Interviewer: The target is a SnoaL-like domain-containing protein: MDPTRAAVEAHWRTSESGDSEAEHAIYSDDAILDYPQSGERFRGRTTIAAQRGGHPAERDFTVLRIVGSGNLWVSECIITYDGVPTYSVSVMEFAQEKVVHETQYFATTFGAPAWRIAIAEPMPGRRIEKA

The starting antibody Fv, numbered sequentially along each chain, is: VH: QLQLQESGPGLVKPSETLTLTCTVSGGSISNSKSFWVWIRQPPGKGLEWIGHIYYDGLIYYNPSLKSRVTVSVDTSKNQFSLKLNSVAATDTALYYCARSDTQTPGAALAIWGQGTLVTVSS VL: QSALTQPASVSGSPGQSITISCTGTSSYLGKRRRVSWYQQHPGKAPELMIYKVSNRPSGVSDRFSGSKSGNTASLTISGLQAEDEADYYCSSFRASSGSVFGGGTKLTVL

Structure prediction before any mutation:
């Protein structure tokens, strides 16, 4: 297995177990985490860990897919915050075997709109819920 | 006051499909931020999670049962159901439906049905 | 084997306090706080006694308390009464694996 892939898998596993030190070991000291949807940037591993540790909800992770090669890796996850599912995509840029820049997107679920529901079929593991 | 009641056959033959229904009363199954659960308990043994469905349609199954199990919801009847294919004697158990409240107990199973015994026997 | 380990049985006399342990790996316990305890009398459905490690639902006696340290969660029942005789299950929740239950502990009140 690619060592970088193994590090990304370990990151999500330790995120779920609540082991903050192990979760954040993937980052370089000066790593940047961007949340484009809120416009927030967190600079440095310590700041990244602090803002995640301050979150009031307990997180659970379902890793849907990890794809990448070299220094660019993308994870698709469902992150459940106290049982409320949220979809996320994490784009990780590596240098010297550490994440130097991560961009993370979050999406709340939404119902299928009536105008297209008749031509859709459910994804595996899903039931379609109307809007 | 929300209540859950399991219904279905008490006896199923090996290799057949077990279908159970959980009827919800005193509240709507379409409640935001809840998820609905099937649990079973073989006679004299512990509790085993079968699967659950979130309010937004996301479904999870016990990996040991995933190839044989389907959970579904019928909002018009305020019911959710369990289908277990190709049953064997080891599927003999009390079957419970339950609901978790994502806000107050934090994924704890606060509301349970009374349970229904299913025996797999020829 | 259950991912959460409980003693098979515990016993106590009326008025005493007893503690039931629940031990697992860091992926199920560790820093996770979605830990619950259920009481099950013979022939009855399980009843939630403790959620989020130490919280009691409305209607549950304050004789029941919960705690967690490292990879061990504990249920303590003080002022033991005859009706406390039941099976007790600890549980940890993970979204992808649902509620994982311990093997259960039979409490006998002597």
């Amino acid at each position: 297995m690619d060592p970088t892939r193994a590090a990304v898998e370990a990151h999500w596993r330790t995120s779920e177990s609540g082991d903050s030190e192990a979760e954040h070991a993937i980052y370089s000291d000066d790593a940047i985490l961007d949340y484009p949807q809120s416009g927030e940037r967190f600079r440095g591993r310590t700041t990244i860990a602090a803002q995640r540790g301050g979150h009031p909800a307990e997180r659970d992770f379902t890793v849907l897919r990890i794809v990448g090669s070299g220094n660019l890796w993308v994870s698709e996850c469902i992150i459940t915050y106290d049982g409320v599912p949220t979809y996320s995509v994490s784009v990780m840029e590596f240098a010297q075997e550490k994440v130097v820049h991560e961009t993370q997107y979050f999406a709340t679920t939404f119902g299928a709109p009536a105008w297209r529901i008749a031509i859709a079929e459910p994804m595996p593991g899903r039931r379609i819920e109307k809007a | 006051q929300l209540q859950l009641q399991e219904s279905g056959p008490g006896l199923v033959k090996p290799s057949e499909t077990l279908t159970l229904t959980c009827t919800v009363s005193g509240g709507s199954i379409s409640n935001s931020k809840s998820f609905w659960v099937w649990i079973r308990q073989p006679p004299g043994k512990g509790l085993e999670w079968i699967g659950h469905i979130y309010y937004d349609g996301l479904i999870y199954y016990n990996p040991s049962l995933k190839s044989r199990v389907t959970v579904s919801v019928d909002t018009s009847k305020n019911q959710f159901s369990l289908k277990l294919n190709s049953v064997a004697a080891t599927d003999t158990a009390l079957y419970y439906c339950a609901r978790s409240d994502t806000q107050t107990p934090g994924a704890a199973l606060a509301i349970w049905g009374q349970g229904t015994l299913v025996t797999v026997s020829s | 084997q259950s991912a959460l380990t409980q003693p098979a049985s515990v016993s106590g006399s009326p008025g005493q306090s007893i503690t039931i342990s629940c031990t697992g790996t860091s992926s199920y316990l560790g820093k996770r706080r979605r830990v619950s305890w259920y009481q099950q009398h013979p022939g009855k459905a399980p009843e939630l006694m403790i959620y989020k490690v130490s919280n009691r639902p409305s209607g549950v006696s304050d004789r029941f308390s919960g705690s967690k340290s490292g990879n061990t969660a504990s249920l303590t029942i003080s002022g033991l009464q005859a009706e406390d005789e039941a099976d007790y299950y600890c549980s940890s929740f993970r979204a992808s694996s649902g509620s994982v239950f311990g093997g259960g502990t039979k409490l006998t009140v002597l």

Every structure and binding outcome here is computed, not measured.

Which direction does binding move with heavy G57Q, heavy T102N and light F93N?

Designer: Downward, in the prediction. Heavy Gly57 in CDR-H2 makes a backbone-to-backbone hydrogen bond with target Arg127, while heavy Thr102 and light Phe93 only graze the target. The mutant has no reliable pose, so I can't say which substitution is responsible.

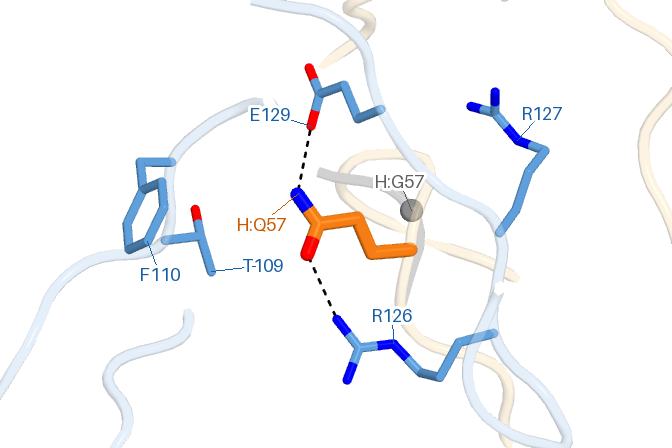
Heavy G57Q near target Arg126 and Arg127, with the old side chain gray, the new one orange and target residues blue. These views use one predicted model apiece and draw its polar contacts as dashes; some don't hold up in repeat predictions, and the text doesn't count them.

Interviewer: Rate heavy G57Q, Y60V and T102N as a modification to binding.

Designer: Very harmful, by prediction, and the complex is again uncertain. Heavy Tyr60 rests against target Thr62 and hydrogen-bonds to it. Valine lacks both the reach and the hydroxyl, which may add to the cost of replacing the glycine.

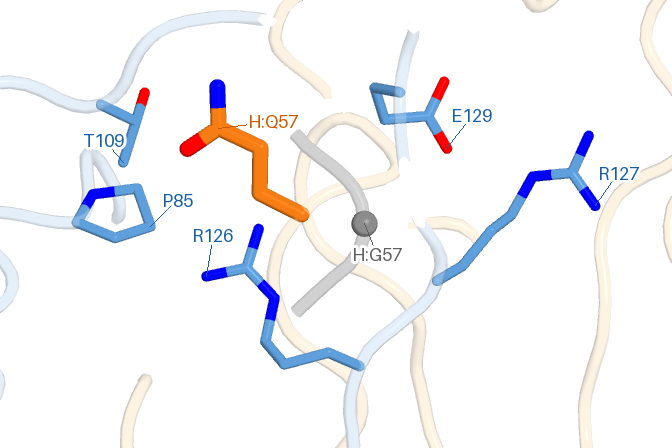
Heavy G57Q, laid onto the parent's pose, near target Pro85, Arg126 and Arg127.

Interviewer: Would you expect heavy G57K alone to loosen the hold?

Designer: Yes, I'd expect it to loosen greatly. No dependable pose remains. Lysine could in principle keep the backbone bond to target Arg127, so I infer that this loop needs glycine's small size or its unusual backbone angles.

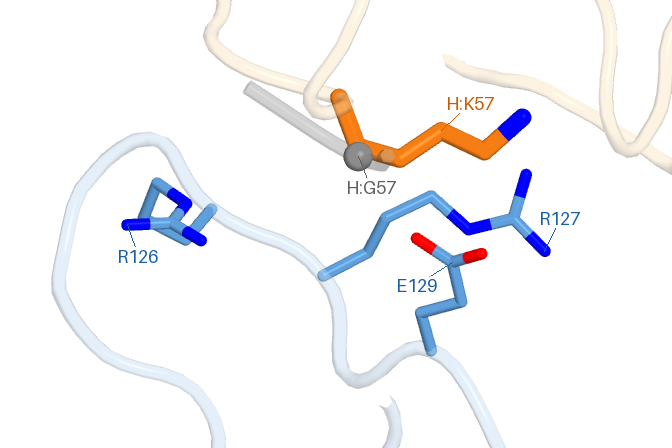
Heavy G57K beside target Arg126, Arg127 and Glu129.

Interviewer: What happens if we go with heavy Y54S, heavy T102L and light K31R?

Designer: Predicted binding gets much weaker, with no clear placement. Heavy Tyr54 lies against target Thr80, Gly83 and Pro85, a surface serine is too small to cover. The other two positions make only glancing contact, so the lost ring is my suspect, though it isn't isolated.

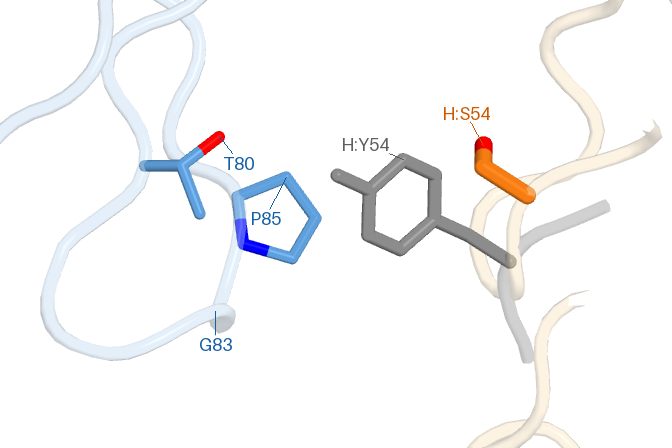
Heavy Y54S with target Thr80, Gly83 and Pro85.

Interviewer: Would a mutant with heavy T104V, light R32K and light R34S bind weaker than the parent sequence, or stronger?

Designer: Stronger, as modelled, and it becomes the parent sequence. In CDR-L1, light Arg32 contacts target Glu16, Glu58 and Asp60; the lysine instead bonds to the backbone of target Gly53. Light Ser34 gives up salt bridges to target Glu58 and Asp82, but hydrogen-bonds to that glutamate through both side chain and backbone.

Light Arg33 trades its backbone bond to target Glu58 for packing there and a bond to the target's Glu16 backbone, and heavy Asp56 gains a bond to target Tyr87. Heavy position 104 has no stable contact either way. A less crowded CDR-L1 may fit better, but no single substitution can take the credit.

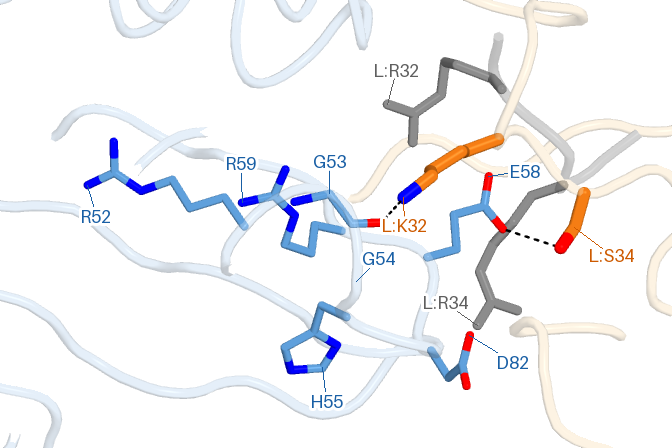
Light R32K and R34S near target Gly53, Glu58 and Asp82.

Interviewer: Does heavy D56Y outperform the parent sequence?

Designer: Yes, it's predicted to bind better, and it carries forward. The aspartate's bond to target Tyr87 goes, but tyrosine adds a hydrogen bond to target Thr109 and extends the packing to Phe110, keeping the backbone bond to Arg126. The ring probably covers this target loop more fully.

Its neighbors adjust too. Heavy Tyr54 gains a bond to the backbone of target Gly83 and heavy Ser72 meets target Arg127, while heavy Ile53, Ile59 and Tyr60 lose contacts.

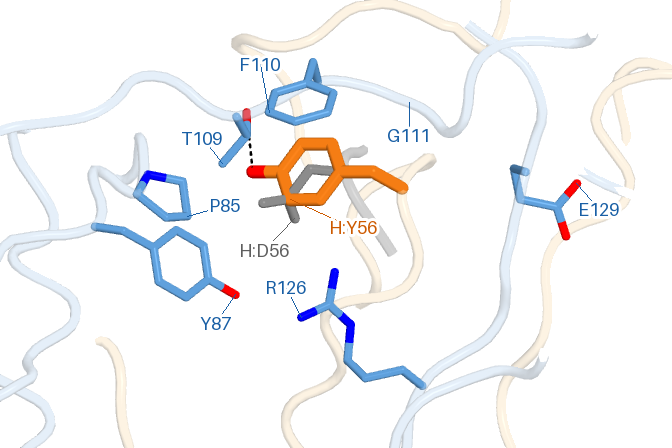
Heavy D56Y among target Tyr87, Thr109, Phe110 and Arg126.

Interviewer: Which way does binding move with heavy S34D, W36S and Q103A?

Designer: Downward, as computed. None of these positions holds the target before or after, and light Arg33 even gains a bond to the target's Glu16 backbone. The contacts don't explain the decline.

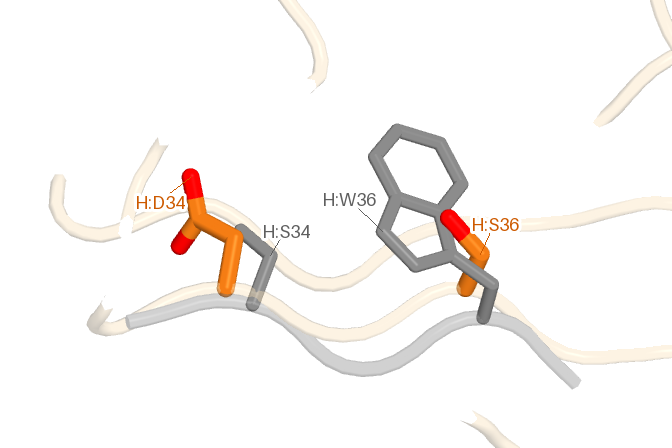
Heavy S34D and W36S, with no target residue close enough to draw.

Interviewer: How would you rate heavy G57N, heavy L58T and light S34N?

Designer: Very harmful in the model, which finds no convincing pose. All three replace interface residues: heavy Gly57 bonds to target Arg126, heavy Leu58 nestles against target Ile78, Pro85 and Arg126, and light Ser34 bonds to target Glu58. Given heavy G57K, losing the glycine might be enough.

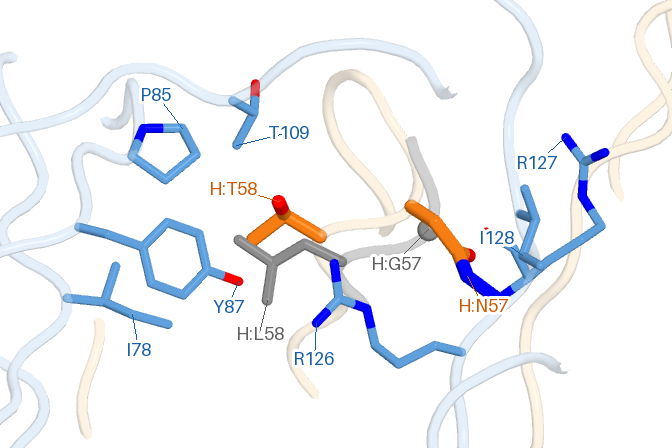
Heavy G57N and L58T near target Ile78, Pro85 and Arg126.

Interviewer: Would heavy F35L, heavy L58W and light A95D loosen the hold?

Designer: Yes, the predicted hold loosens sharply, and the placement becomes unreliable. Tryptophan may be too bulky for the leucine's hydrophobic patch. Light Ala95 sits against target Asp60 and Thr80, so aspartate there could face charge repulsion. Heavy Phe35 only brushes target Gly83. I can't separate their effects.

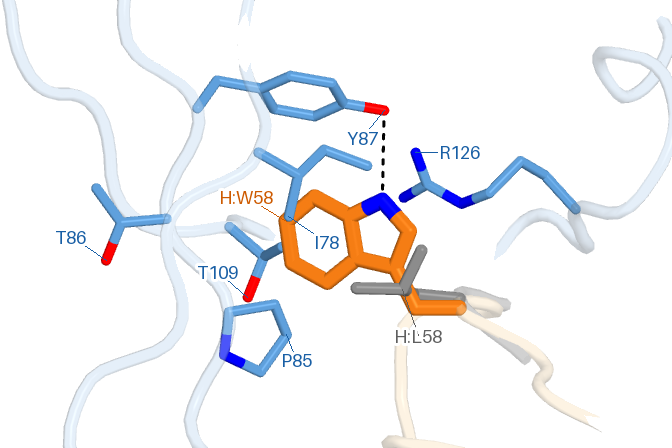
Heavy L58W beside target Ile78, Pro85 and Tyr87.

Interviewer: What happens with heavy W36S by itself?

Designer: Predicted binding is roughly unchanged, so the parent sequence stays. Neither side chain at this CDR-H1 position engages the target, though light Arg94 picks up packing against target Glu16. The earlier decline therefore probably involves heavy S34D, heavy Q103A or the combination.

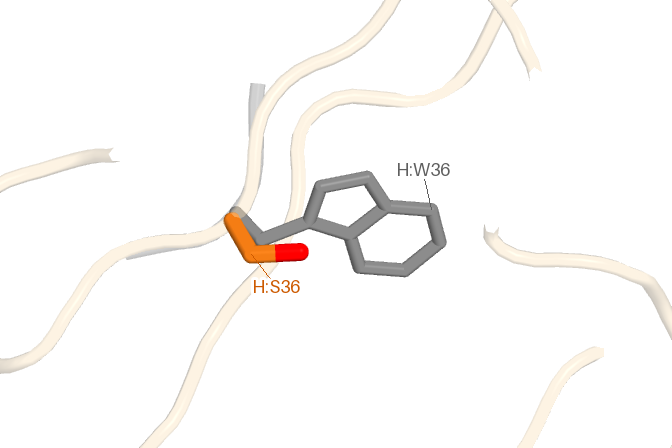
Heavy W36S, with no target residue in drawing range.

Interviewer: Would heavy Y54R bind weaker or stronger?

Designer: Far weaker, the prediction says, with no trustworthy pose. The tyrosine lies on target Pro85 and bonds to the target's Gly83 backbone. Aromatic rings pack well against proline, and a flexible, charged arginine presumably can't reproduce that fit.

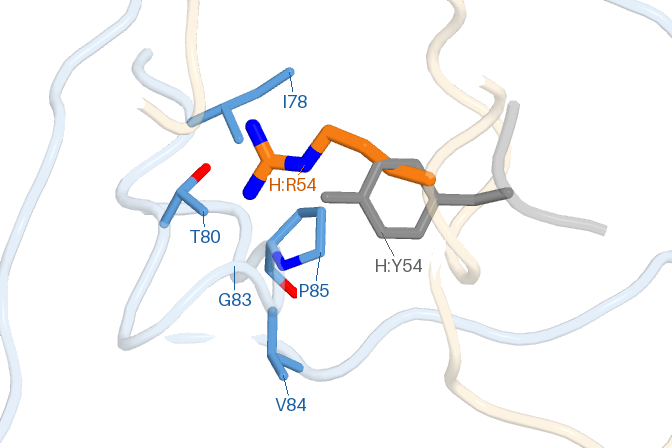
Heavy Y54R, laid onto the parent's pose, near target Gly83 and Pro85.

Interviewer: Does the mutant with heavy S32N, heavy L58T and light F93Y outperform the parent sequence?

Designer: No, it's predicted to underperform badly, and its contacts are unresolved. In the parent, heavy Ser32 skims the target and light Phe93 presses on target Gly83. Threonine is shorter and more polar than leucine, so it may cover target Ile78 and Pro85 poorly, although the other substitutions could contribute.

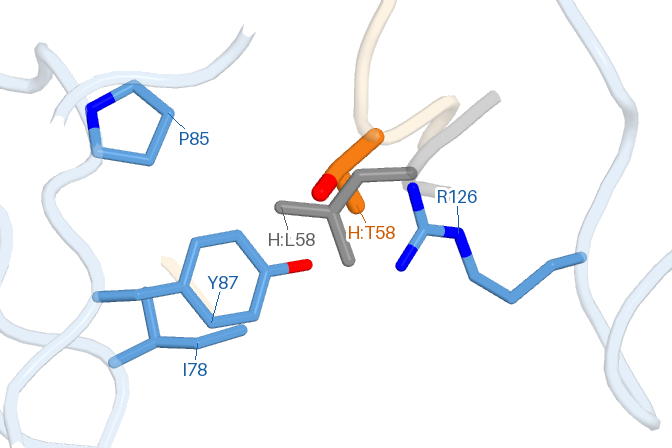
Heavy L58T with target Ile78, Pro85, Tyr87 and Arg126.

Interviewer: Where does binding go with heavy K33E, Y56R and S100G?

Designer: Steeply downward in the model, leaving no credible pose. Heavy Lys33, which leans on target Val84, has its charge reversed, and heavy position 56 loses the ring covering target Thr109 and Phe110. Arginine might also be repelled by target Arg126. Heavy Ser100 has no lasting contact, but glycine could make CDR-H3 floppier.

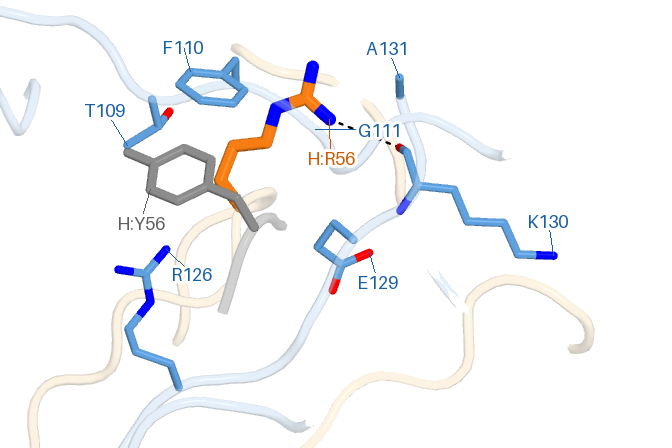
Heavy Y56R near target Thr109, Phe110 and Arg126.

Interviewer: Rate heavy W36S, heavy S100T and light K31S.

Designer: Beneficial, by prediction, and all three enter the parent sequence. None touches the target consistently before or after, so the contacts offer no explanation. Heavy W36S is neutral alone, which points to the other substitutions or a joint effect.

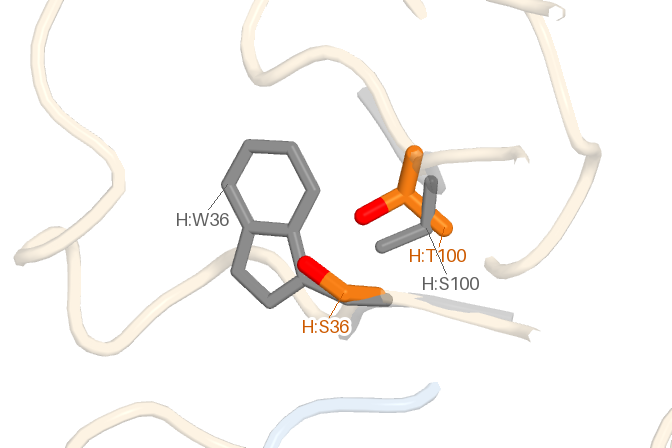
Heavy W36S and S100T, with no target residue near enough to show.

Interviewer: Would you expect heavy S32E, heavy Y54F and light R94K to loosen the hold?

Designer: Yes, I'd expect a large loss. Heavy Phe54 still packs against target Pro85 but, lacking the hydroxyl, loses the bond to target Gly83. Light Arg94 forms salt bridges with target Glu16 and Asp60 and bonds to the former's backbone; lysine scarcely reaches the aspartate. Heavy position 32 stays marginal. Both lost sets of polar contacts may matter, conservative as those substitutions look.

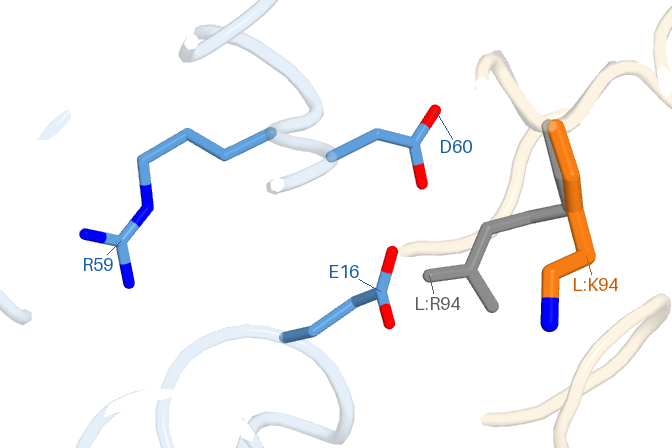
Light R94K with target Glu16, Arg59 and Asp60.

Interviewer: Which design comes out best overall?

Designer: The one with heavy W36S, D56Y, S100T and T104V, plus light K31S, R32K and R34S. It's predicted to bind far better than the start, with moderate confidence in its interface.

Its sequence is: VH: QLQLQESGPGLVKPSETLTLTCTVSGGSISNSKSFSVWIRQPPGKGLEWIGHIYYYGLIYYNPSLKSRVTVSVDTSKNQFSLKLNSVAATDTALYYCARTDTQVPGAALAIWGQGTLVTVSS VL: QSALTQPASVSGSPGQSITISCTGTSSYLGSKRSVSWYQQHPGKAPELMIYKVSNRPSGVSDRFSGSKSGNTASLTISGLQAEDEADYYCSSFRASSGSVFGGGTKLTVL

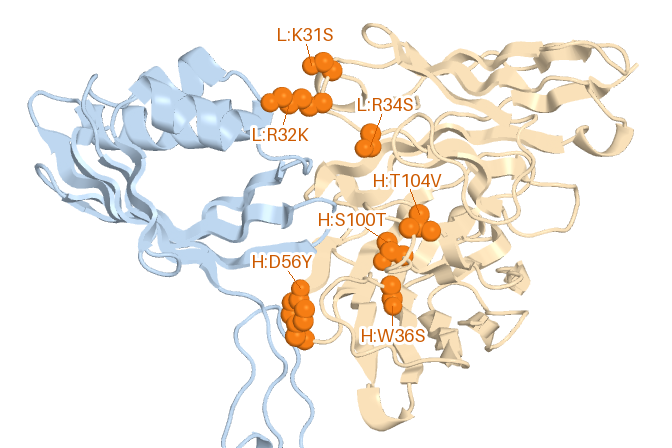
The final complex, with the target pale blue, the binder pale orange and side chains that differ from the start as orange spheres.

Interviewer: What does this target want from a binder?

Designer: In CDR-H2, the predictions favor heavy Tyr54 against target Gly83 and Pro85, heavy Tyr56 against target Thr109, and heavy Gly57, probably for loop shape. Single substitutions support each. Heavy Leu58 seems to suit target Ile78 and Pro85, though that evidence comes from combined changes.

For the target's acidic Glu16, Glu58, Asp60 and Asp82, they favor positive partners in light Arg33, Lys52 and Arg94, alongside a small hydrogen-bonding light Ser34 and a compact light Ala95. More positive charge isn't automatically better, since CDR-L1 sheds some along the way.

They argue most directly against lysine at heavy 57 and arginine at heavy 54. More tentatively, avoid any other replacement of that glycine or either tyrosine, resizing heavy Leu58, swapping light Arg94 for lysine, or placing an acid beside target Asp60.